The target is a DUF4265 domain-containing protein from Bacillales.

Target sequence: MCFSKRYVWIEAEIWPEGLSDCKDDNTDVIVVFPDRSKWIATVFTYQNIETVRQKNIQTGECMNGAYFALSNMVLVDIISRERIEQLIDHLIKHDNFQSVFNRYPDVDAEDDENYPGGFFITEESLSSLETLAQ

Starting antibody Fv, with VH and VL each numbered sequentially: VH: EVQLVQSGAEVKKPGESLKISCKGSGYTFTSYWIGWVRQMPGKGLEWMGIIYPRFDYKRYSPSFQGQVTISADKSITTAYLQWSSLKASDTAMYYCARIRGLFDMAYWGQGTLVTVSS VL: DIVMTQTPLSSPVTLGQPASISCRSSQSSDEVFDWLHLSWLQQRPGQPPRLLIYDMDRRLSGVPDRFSGSGAGTDFTLKISRVEAEDVGVYYCMQNEDFPYTFGGGTKVEIK

Backbone model:
């Protein structure tokens, strides 16, 4: 049962070199659903966390690399369109999408309306969605 | 508040160089694409190209590839449109616009009129 | 390149009467949603373009509710339910799905 009518925008795909380093990188990802809602997360590879930590040690950021934290962060083994779409579909199926992706606000509500996380309607029936979401 | 303020009108002769500017303020400049739009006298709008200042990534519409240079200076939150050798056919109004994640363009500059005549 | 074809070229309208502007895309989107990346802009005389509607039917804040967008597939429509004097100008549809982004040719709305 697939109900993932969604558009996936990946920042790294618009870079001149594209997704050239899939194992040590990070990118913003925006997901759009039929209800017009847009959702954002930053996807990191596990390897990239260590790379960022080493950079922070050098620059002094994040208490000289003693910690690293971002809201709406998710880790994967590899960054590719295929893996990111698999991740998104898995999170939706297991009702974890909204705990990982944050609402990307509409233009005129850029930060004044904290959307606590809307739920979207797919091409699947509502009862199927409610079962999969919970 | 988000603002895009463009440099003033220009009167030039064919063969001269020109660089016009679009200064963004009220937002994180490096997090948004900026695009340039041309409007020839009495004509419609046409996209020239877009730039992502964070990484200096640029894309040009095919008819403008090699005809202009788009650039940005992050330290002063400013995007540029540049000609090495102007033609009379470059006479137009030029607008910049902020592009939000490639979805919408709610913020536009006021326009820069460029007149190229002998 | 995606060609956006607008009709009519000119729409003279009596004050208080409706106006309807059509925009047709030259190709179906590879996108899941045909409404994504479809916008309508207004350009009043001597002014820069102004975003009215994004995502086909979402009005920007401050845009009067007499403006509405609709569409399906490759056919899109902007409607002004009751034209006012301030609505005079040129209206453009725009796609930003595939680069180069393209505008329709524009529709001039004027009071007769």
């Amino acid at each position: 049962m697939c109900f993932s009518k969604r558009y996936v925008w990946i920042e790294a795909e618009i870079w001149p070199e594209g997704l050239s380093d899939c194992k040590d990188d990070n990118t913003d990802v925006i997901v759009v659903f039929p209800d017009r809602s847009k959702w954002i997360a930053t996807v990191f590879t596990y390897q990239n966390i260590e790379t960022v930590r080493q950079k922070n040690i050098q620059t002094g950021e994040c208490m000289n690399g003693a910690y690293f934290a971002l809201s709406n962060m998710v880790l994967v083994d590899i960054i590719s369109r295929e893996r990111i779409e698999q991740l998104i579909d898995h999170l939706i199926k297991h009702d974890n999408f909204q705990s990982v992706f944050n609402r990307y606000p509409d233009v005129d509500a850029e930060d004044d309306e904290n959307y606590p996380g809307g739920f979207f309607i797919t091409e699947e029936s509502l009862s199927s969605l409610e079962t999969l979401a919970q | 508040e988000v603002q895009l303020v463009q440099s003033g009108a220009e009167v030039k002769k064919p063969g001269e160089s020109l660089k016009i500017s679009c200064k963004g303020s009220g937002y994180t400049f490096t997090s948004y694409w900026i695009g340039w739009v041309r409007q020839m006298p009495g004509k419609g709008l046409e996209w020239m190209g877009i730039i992502y200042p964070r990484f200096d990534y640029k894309r040009y519409s095919p008819s403008f590839q090699g005809q202009v240079t788009i650039s940005a200076d992050k330290s002063i939150t400013t995007a540029y449109l540049q000609w090495s050798s102007l033609k009379a056919s470059d006479t137009a109004m030029y607008y910049c616009a902020r592009i939000r994640g490639l979805f919408d363009m709610a913020y536009w500059g006021q326009g820069t009129l460029v007149t190229v005549s002998s | 390149d995606i060609v956006m074809t607008q009709t009519p070229l000119s729409s003279p309208v009596t004050l208080g009467q409706p106006a309807s502007i059509s925009c047709r895309s030259s190709q179906s989107s590879d996108e899941v949603f045909d409404w994504l990346h479809l916008s309508w802009l207004q350009q009043r005389p001597g002014q820069p373009p102004r975003l009215l509607i994004y995502d086909m039917d979402r009005r920007l804040s401050g845009v009067p509710d007499r403006f509405s967008g609709s569409g399906a597939g490759t056919d899109f429509t902007l409607k002004i339910s009751r034209v006012e004097a301030e609505d005079v100008g040129v209206y453009y549809c725009m796609q930003n799905e595939d680069f180069p982004y393209t505008f329709g040719g524009g529709t001039k709305v004027e009071i007769k």

All structures and binding effects described here are computed predictions, not experimental measurements.

## Round 1: VH F55K

VH F55, in CDR-H2, has no stable contact with the target. With lysine in its place, the modelled interface improves greatly, and this variant becomes the current lead.

VH K55 lies against target W15 and forms a salt bridge with target D25. The antibody shifts, bringing VH Y52 to target E11 and giving up polar bonds to target E110. A polar side chain probably suits this acidic patch better than phenylalanine does.

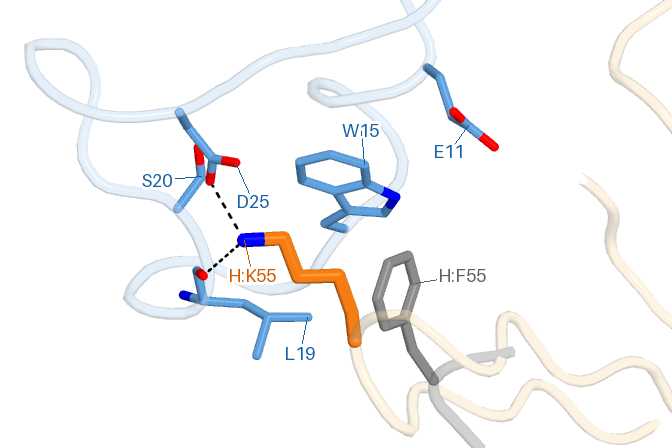
VH F55K near target E11, W15 and D25, with the old side chain gray, the new one orange and target residues blue. The close-ups each come from a single predicted structure, whose polar contacts are dashed; some don't hold up in repeat predictions, and the text doesn't count them.

## Round 2: VL V32D

VL V32, in CDR-L1, rests against target K5. Aspartate leaves the modelled interface essentially unchanged, so valine stays. VL D32 only grazes the lysine: placing opposite charges near each other does not guarantee a salt bridge.

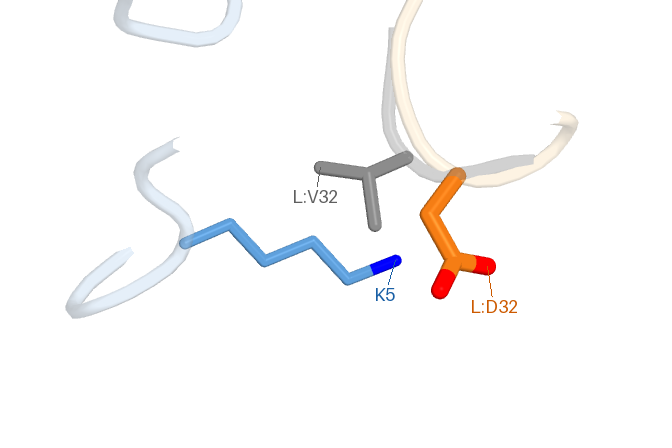
VL V32D beside target K5.

## Round 3: VH Y52E and VH L102V

VH Y52, in CDR-H2, hydrogen-bonds to target E11. VH L102, in CDR-H3, touches target Y7, W9 and I30, and its backbone bonds to target K38.

The modelled interface deteriorates sharply, and both mutations are dropped. The variant cannot be placed reliably on the target. Glutamate may repel target E11, and valine may be too short for the hydrophobic patch, but the two effects cannot be separated.

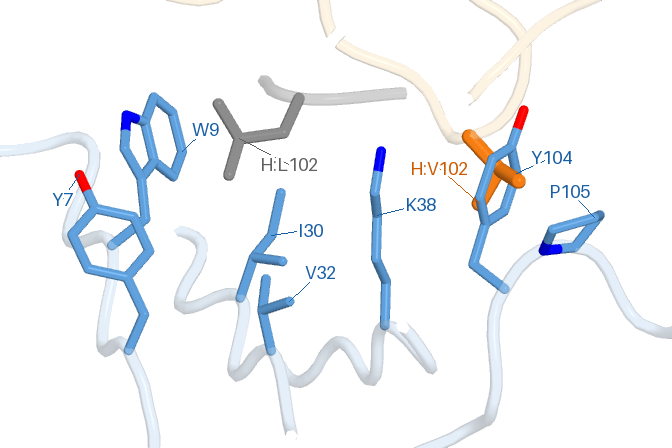
VH L102V overlaid on the current lead's pose, near target Y7, W9, I30 and K38.

## Round 4: VH K55N and VL L38V

VH K55 contacts target W15 and D25, while framework residue VL L38 has no lasting target contact. Together, these mutations make the modelled interface deteriorate severely, and neither is kept.

No dependable binding orientation emerges. The cause could be a lost salt bridge, altered framework support for the loops, or both.

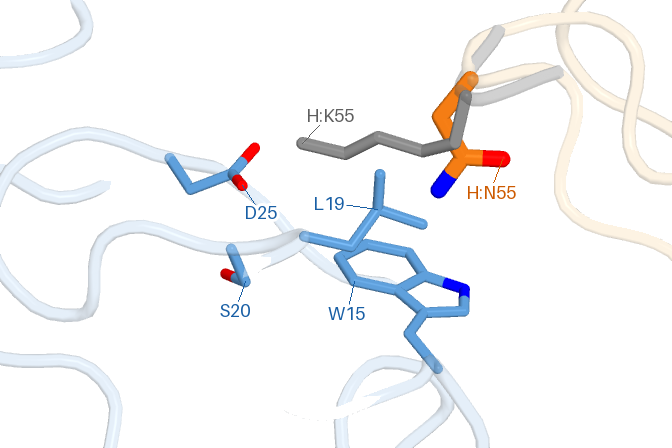
VH K55N overlaid on the current lead's pose, near target W15 and D25.

## Round 5: VL D30L and VL F33W

In CDR-L1, VL D30 has no regular partner, whereas VL F33 touches target K5, R6, Y7, V32, F33 and P34. The modelled interface improves, and both mutations enter the current lead.

In a shifted pose, VL W33 covers target Y7, V32, F33 and P34, and VL L30 remains unengaged. The larger ring may suit this mostly nonpolar surface, but the contacts do not show which mutation helps.

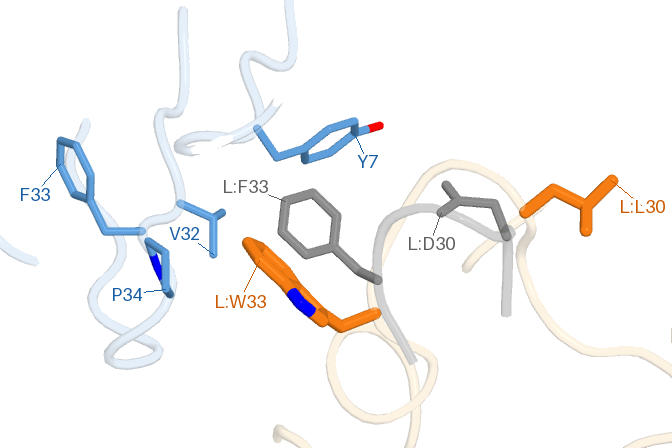
VL F33W and D30L with target Y7, V32, F33 and P34, the earlier binder overlaid on the variant's pose.

## Round 6: VH R100E and VH F103I

In CDR-H3, VH R100 now forms a salt bridge with target D28 and touches target I40. VH F103 sits against target I30, K38, I40 and Y104.

A large deterioration of the modelled interface follows, and the pair is discarded. With no trustworthy pose to inspect, plausible causes are a negative charge facing an acidic surface and the loss of broad aromatic packing.

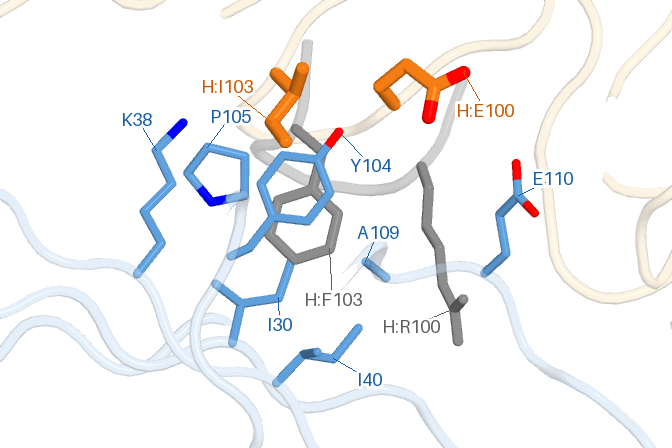
VH R100E and F103I overlaid on the current lead's pose, near target I30, K38, I40, Y104 and E110.

## Round 7: VH Y32V and VL R58S

VH Y32, in CDR-H1, has no persistent contact at this stage, and framework residue VL R58 sits near the similarly charged target R36. The modelled interface deteriorates, so the current lead stands.

VL S58 scarcely reaches target R36, and the pose moves, costing contacts with target W15, V32 and P34. Any relief of charge repulsion appears to be outweighed, perhaps because one or both original residues help position the antibody.

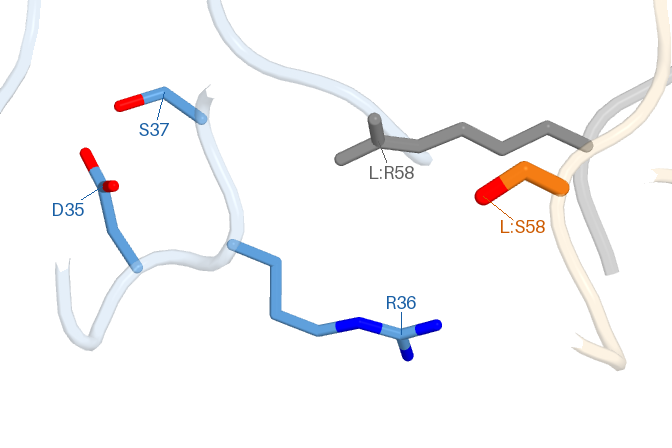
VL R58S beside target D35, R36 and S37.

## Round 8: VH W33Y and VH Y57K

VH W33, in CDR-H1, hydrogen-bonds to target E11 and touches target I14. VH Y57, in CDR-H2, lies along target W15, P16 and L19. With both replaced, the modelled interface improves, and the pair is carried forward.

VH Y33 meets target E11, I14 and W15, while VH K57 still touches target W15 and adds a salt bridge to target E17. As the pose adjusts, VH Y52 and R54 bond to target D28, and VH K55 moves from target W15 to E11. Better charge matching may contribute, though neither mutation is tested alone.

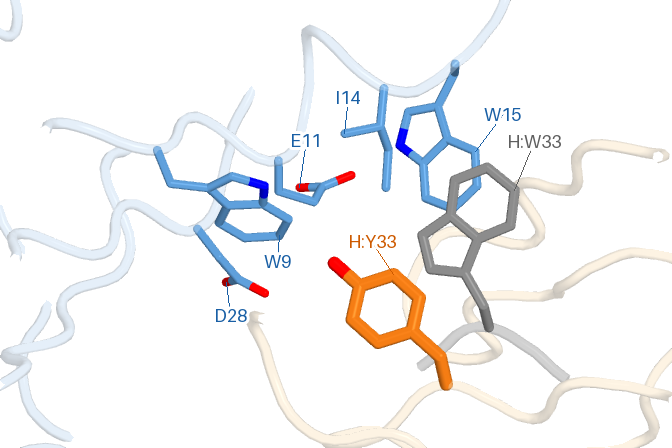
VH W33Y among target W9, E11, I14, W15 and D28.

## Round 9: VL W33F

VL W33 touches target R6, Y7, V32, F33 and P34. Restoring phenylalanine makes no clear difference to the modelled interface, and tryptophan remains.

VL F33 covers much the same patch, exchanging target Y7 for K5. Either ring seems sufficient here, which cautions against crediting round 5 to tryptophan alone.

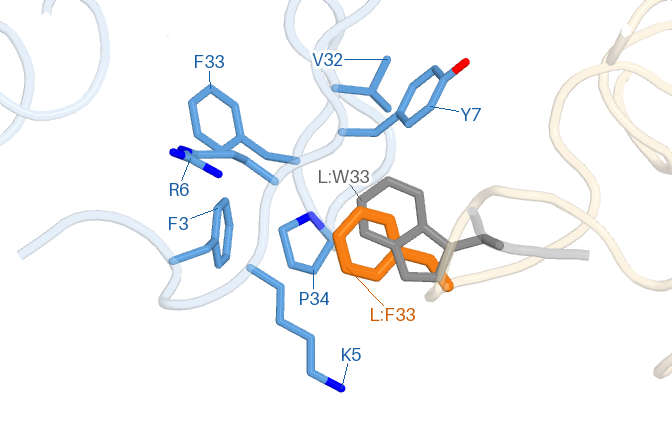
VL W33F with target K5, R6, Y7, V32, F33 and P34.

## Round 10: VL S61W

Framework residue VL S61 lies against target D108. The modelled interface holds steady with tryptophan, which is not adopted. VL W61 touches the same aspartate, while CDR-H3 loses contacts with target W9 and K38. The added bulk finds no new partner.

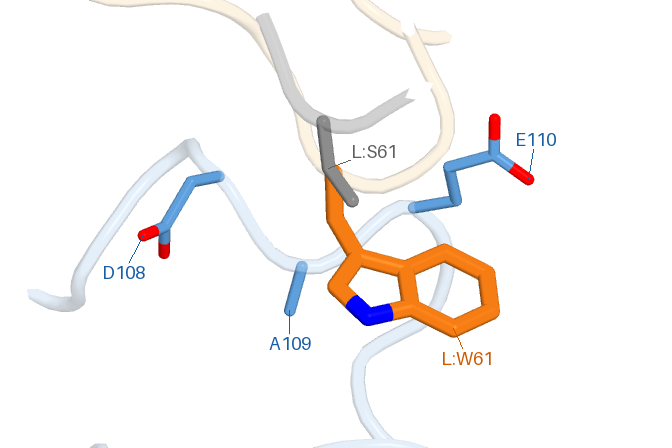
VL S61W beside target D108, A109 and E110.

## Round 11: VH K55N

VH K55 now makes a salt bridge with target E11 and a hydrogen bond to the backbone of target N26. With asparagine, the modelled interface is about the same, and lysine is retained.

VH N55 hydrogen-bonds to target E11, although the bridge from VH K57 to target E17 disappears. A neutral polar residue apparently suffices. This casts suspicion on VL L38V in round 4, but the lead and its pose have changed since then.

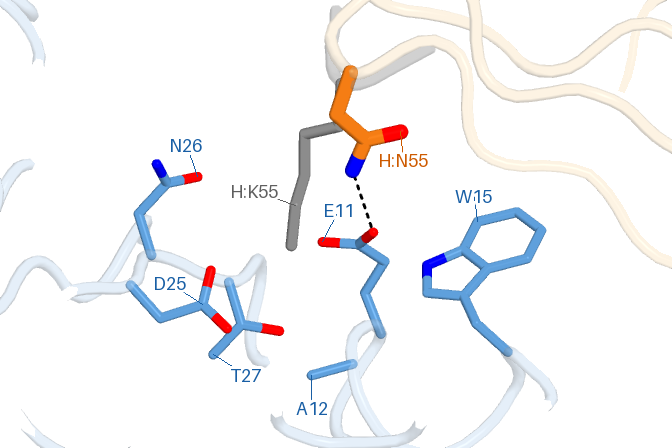
VH K55N near target E11, W15, D25 and N26.

## Round 12: VH R54K and VL L30S

VH R54, in CDR-H2, hydrogen-bonds to target N26 and pairs with target D28; VL L30 has no consistent target contact. The modelled interface neither improves nor deteriorates appreciably, and the current lead is kept.

VH K54 preserves the salt bridge and touches target A133, while VL S30 stays unengaged. Conserving the positive charge probably makes the VH exchange tolerable.

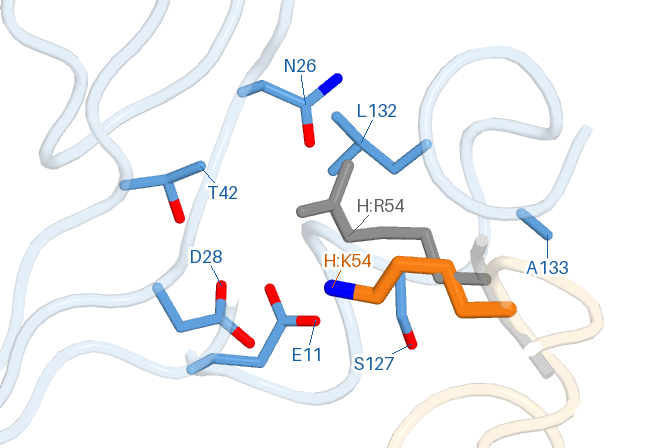
VH R54K near target N26, D28 and A133.

## Round 13: VH Y52H

VH Y52 nestles among target E11, W15 and D28, hydrogen-bonding to the last. Histidine makes the modelled interface deteriorate and is rejected.

VH H52 bonds to target E11 and still touches target W15, but no longer reaches target D28. Nearby VH R54 also loses its bonds to target N26 and D28, suggesting that the longer tyrosine and its hydroxyl organize a shared polar network.

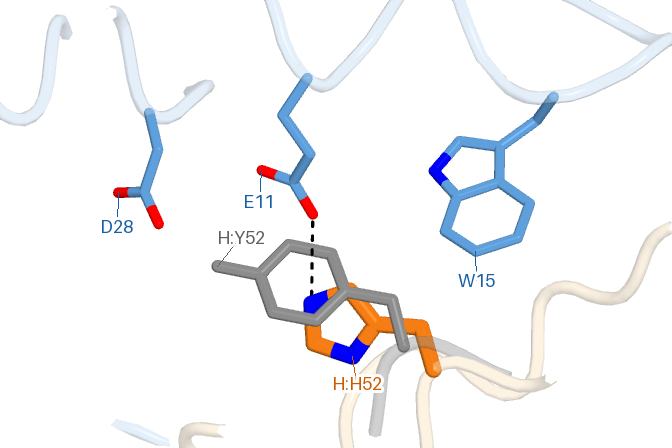
VH Y52H among target E11, W15 and D28.

## Round 14: VH G101P

VH G101, in CDR-H3, makes a backbone hydrogen bond to target Y104. The modelled interface improves with proline, which joins the current lead.

That bond is lost, but VH P101 rests against target W9. Elsewhere, VH F103 trades target W9 for K38, and VH Y32 reaches target E110. Proline likely supplies nonpolar surface for the target's tryptophan and may also stiffen the loop.

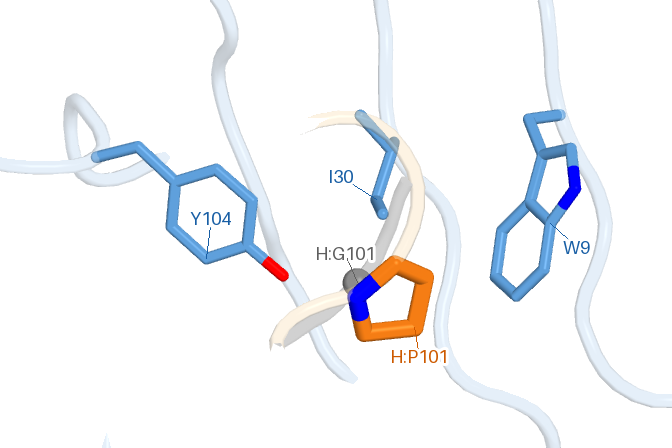
VH G101P near target W9, I30 and Y104.

## Round 15: VH F103L and VL W33F

VH F103 contacts target K38, Y104, P105 and D106, while VL W33 spans target K5 to Y7 and V32 to P34. The modelled interface stays comparable, and neither mutation is taken up.

VH L103 keeps target K38 and Y104, and VL F33 gives up only target Y7. The smaller hydrophobic side chains seem to preserve enough packing, so an aromatic ring at VH 103 looks dispensable in this setting.

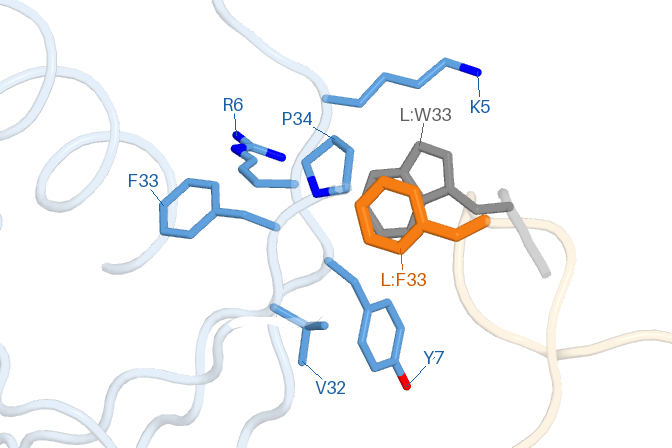
VL W33F against target K5, R6, Y7, V32, F33 and P34.

## The final lead and what the target favors

The best design is that of round 14, carrying VH W33Y, F55K, Y57K and G101P with VL D30L and F33W. Its modelled interface is confidently predicted and greatly improved over the start.

Final sequence: VH: EVQLVQSGAEVKKPGESLKISCKGSGYTFTSYYIGWVRQMPGKGLEWMGIIYPRKDKKRYSPSFQGQVTISADKSITTAYLQWSSLKASDTAMYYCARIRPLFDMAYWGQGTLVTVSS VL: DIVMTQTPLSSPVTLGQPASISCRSSQSSLEVWDWLHLSWLQQRPGQPPRLLIYDMDRRLSGVPDRFSGSGAGTDFTLKISRVEAEDVGVYYCMQNEDFPYTFGGGTKVEIK

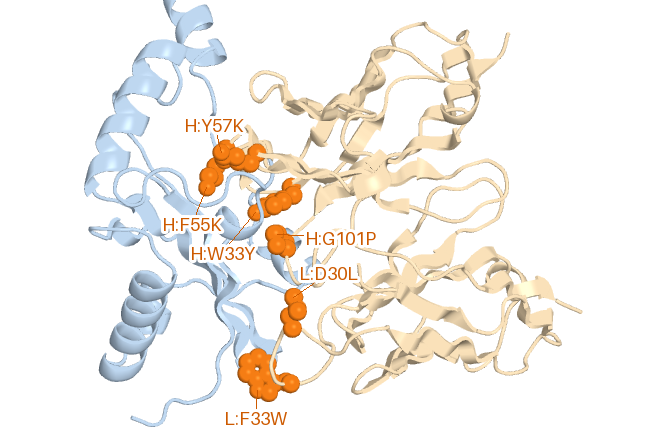
The final complex, with the target pale blue, the antibody pale orange and side chains that differ from the start as orange spheres.

The predictions favor a polar, positively charged CDR-H2 facing target E11, E17 and D28: tyrosine at VH 52, arginine or lysine at VH 54, and lysine or asparagine at VH 55. VH K57 and Y33, favored as a pair, both contact target W15.

In CDR-H3, they favor nonpolar side chains, with VH P101 and L102 against target W9 and phenylalanine or leucine at VH 103 beside target Y104. VL 33 accepts tryptophan or phenylalanine over target V32 to P34. Salt bridges flank these patches, linking VH R98 and R100 to target E110, and VL D55, D57 and R58 to target K38, R36 and D106, respectively.

The predictions argue against histidine at VH 52 and against combining a new acidic residue at VH 52 or 100 with a smaller hydrophobic one in CDR-H3. They also disfavor the pairs containing VL L38V or VL R58S, so a residue that looks idle or electrostatically awkward is not necessarily safe to replace.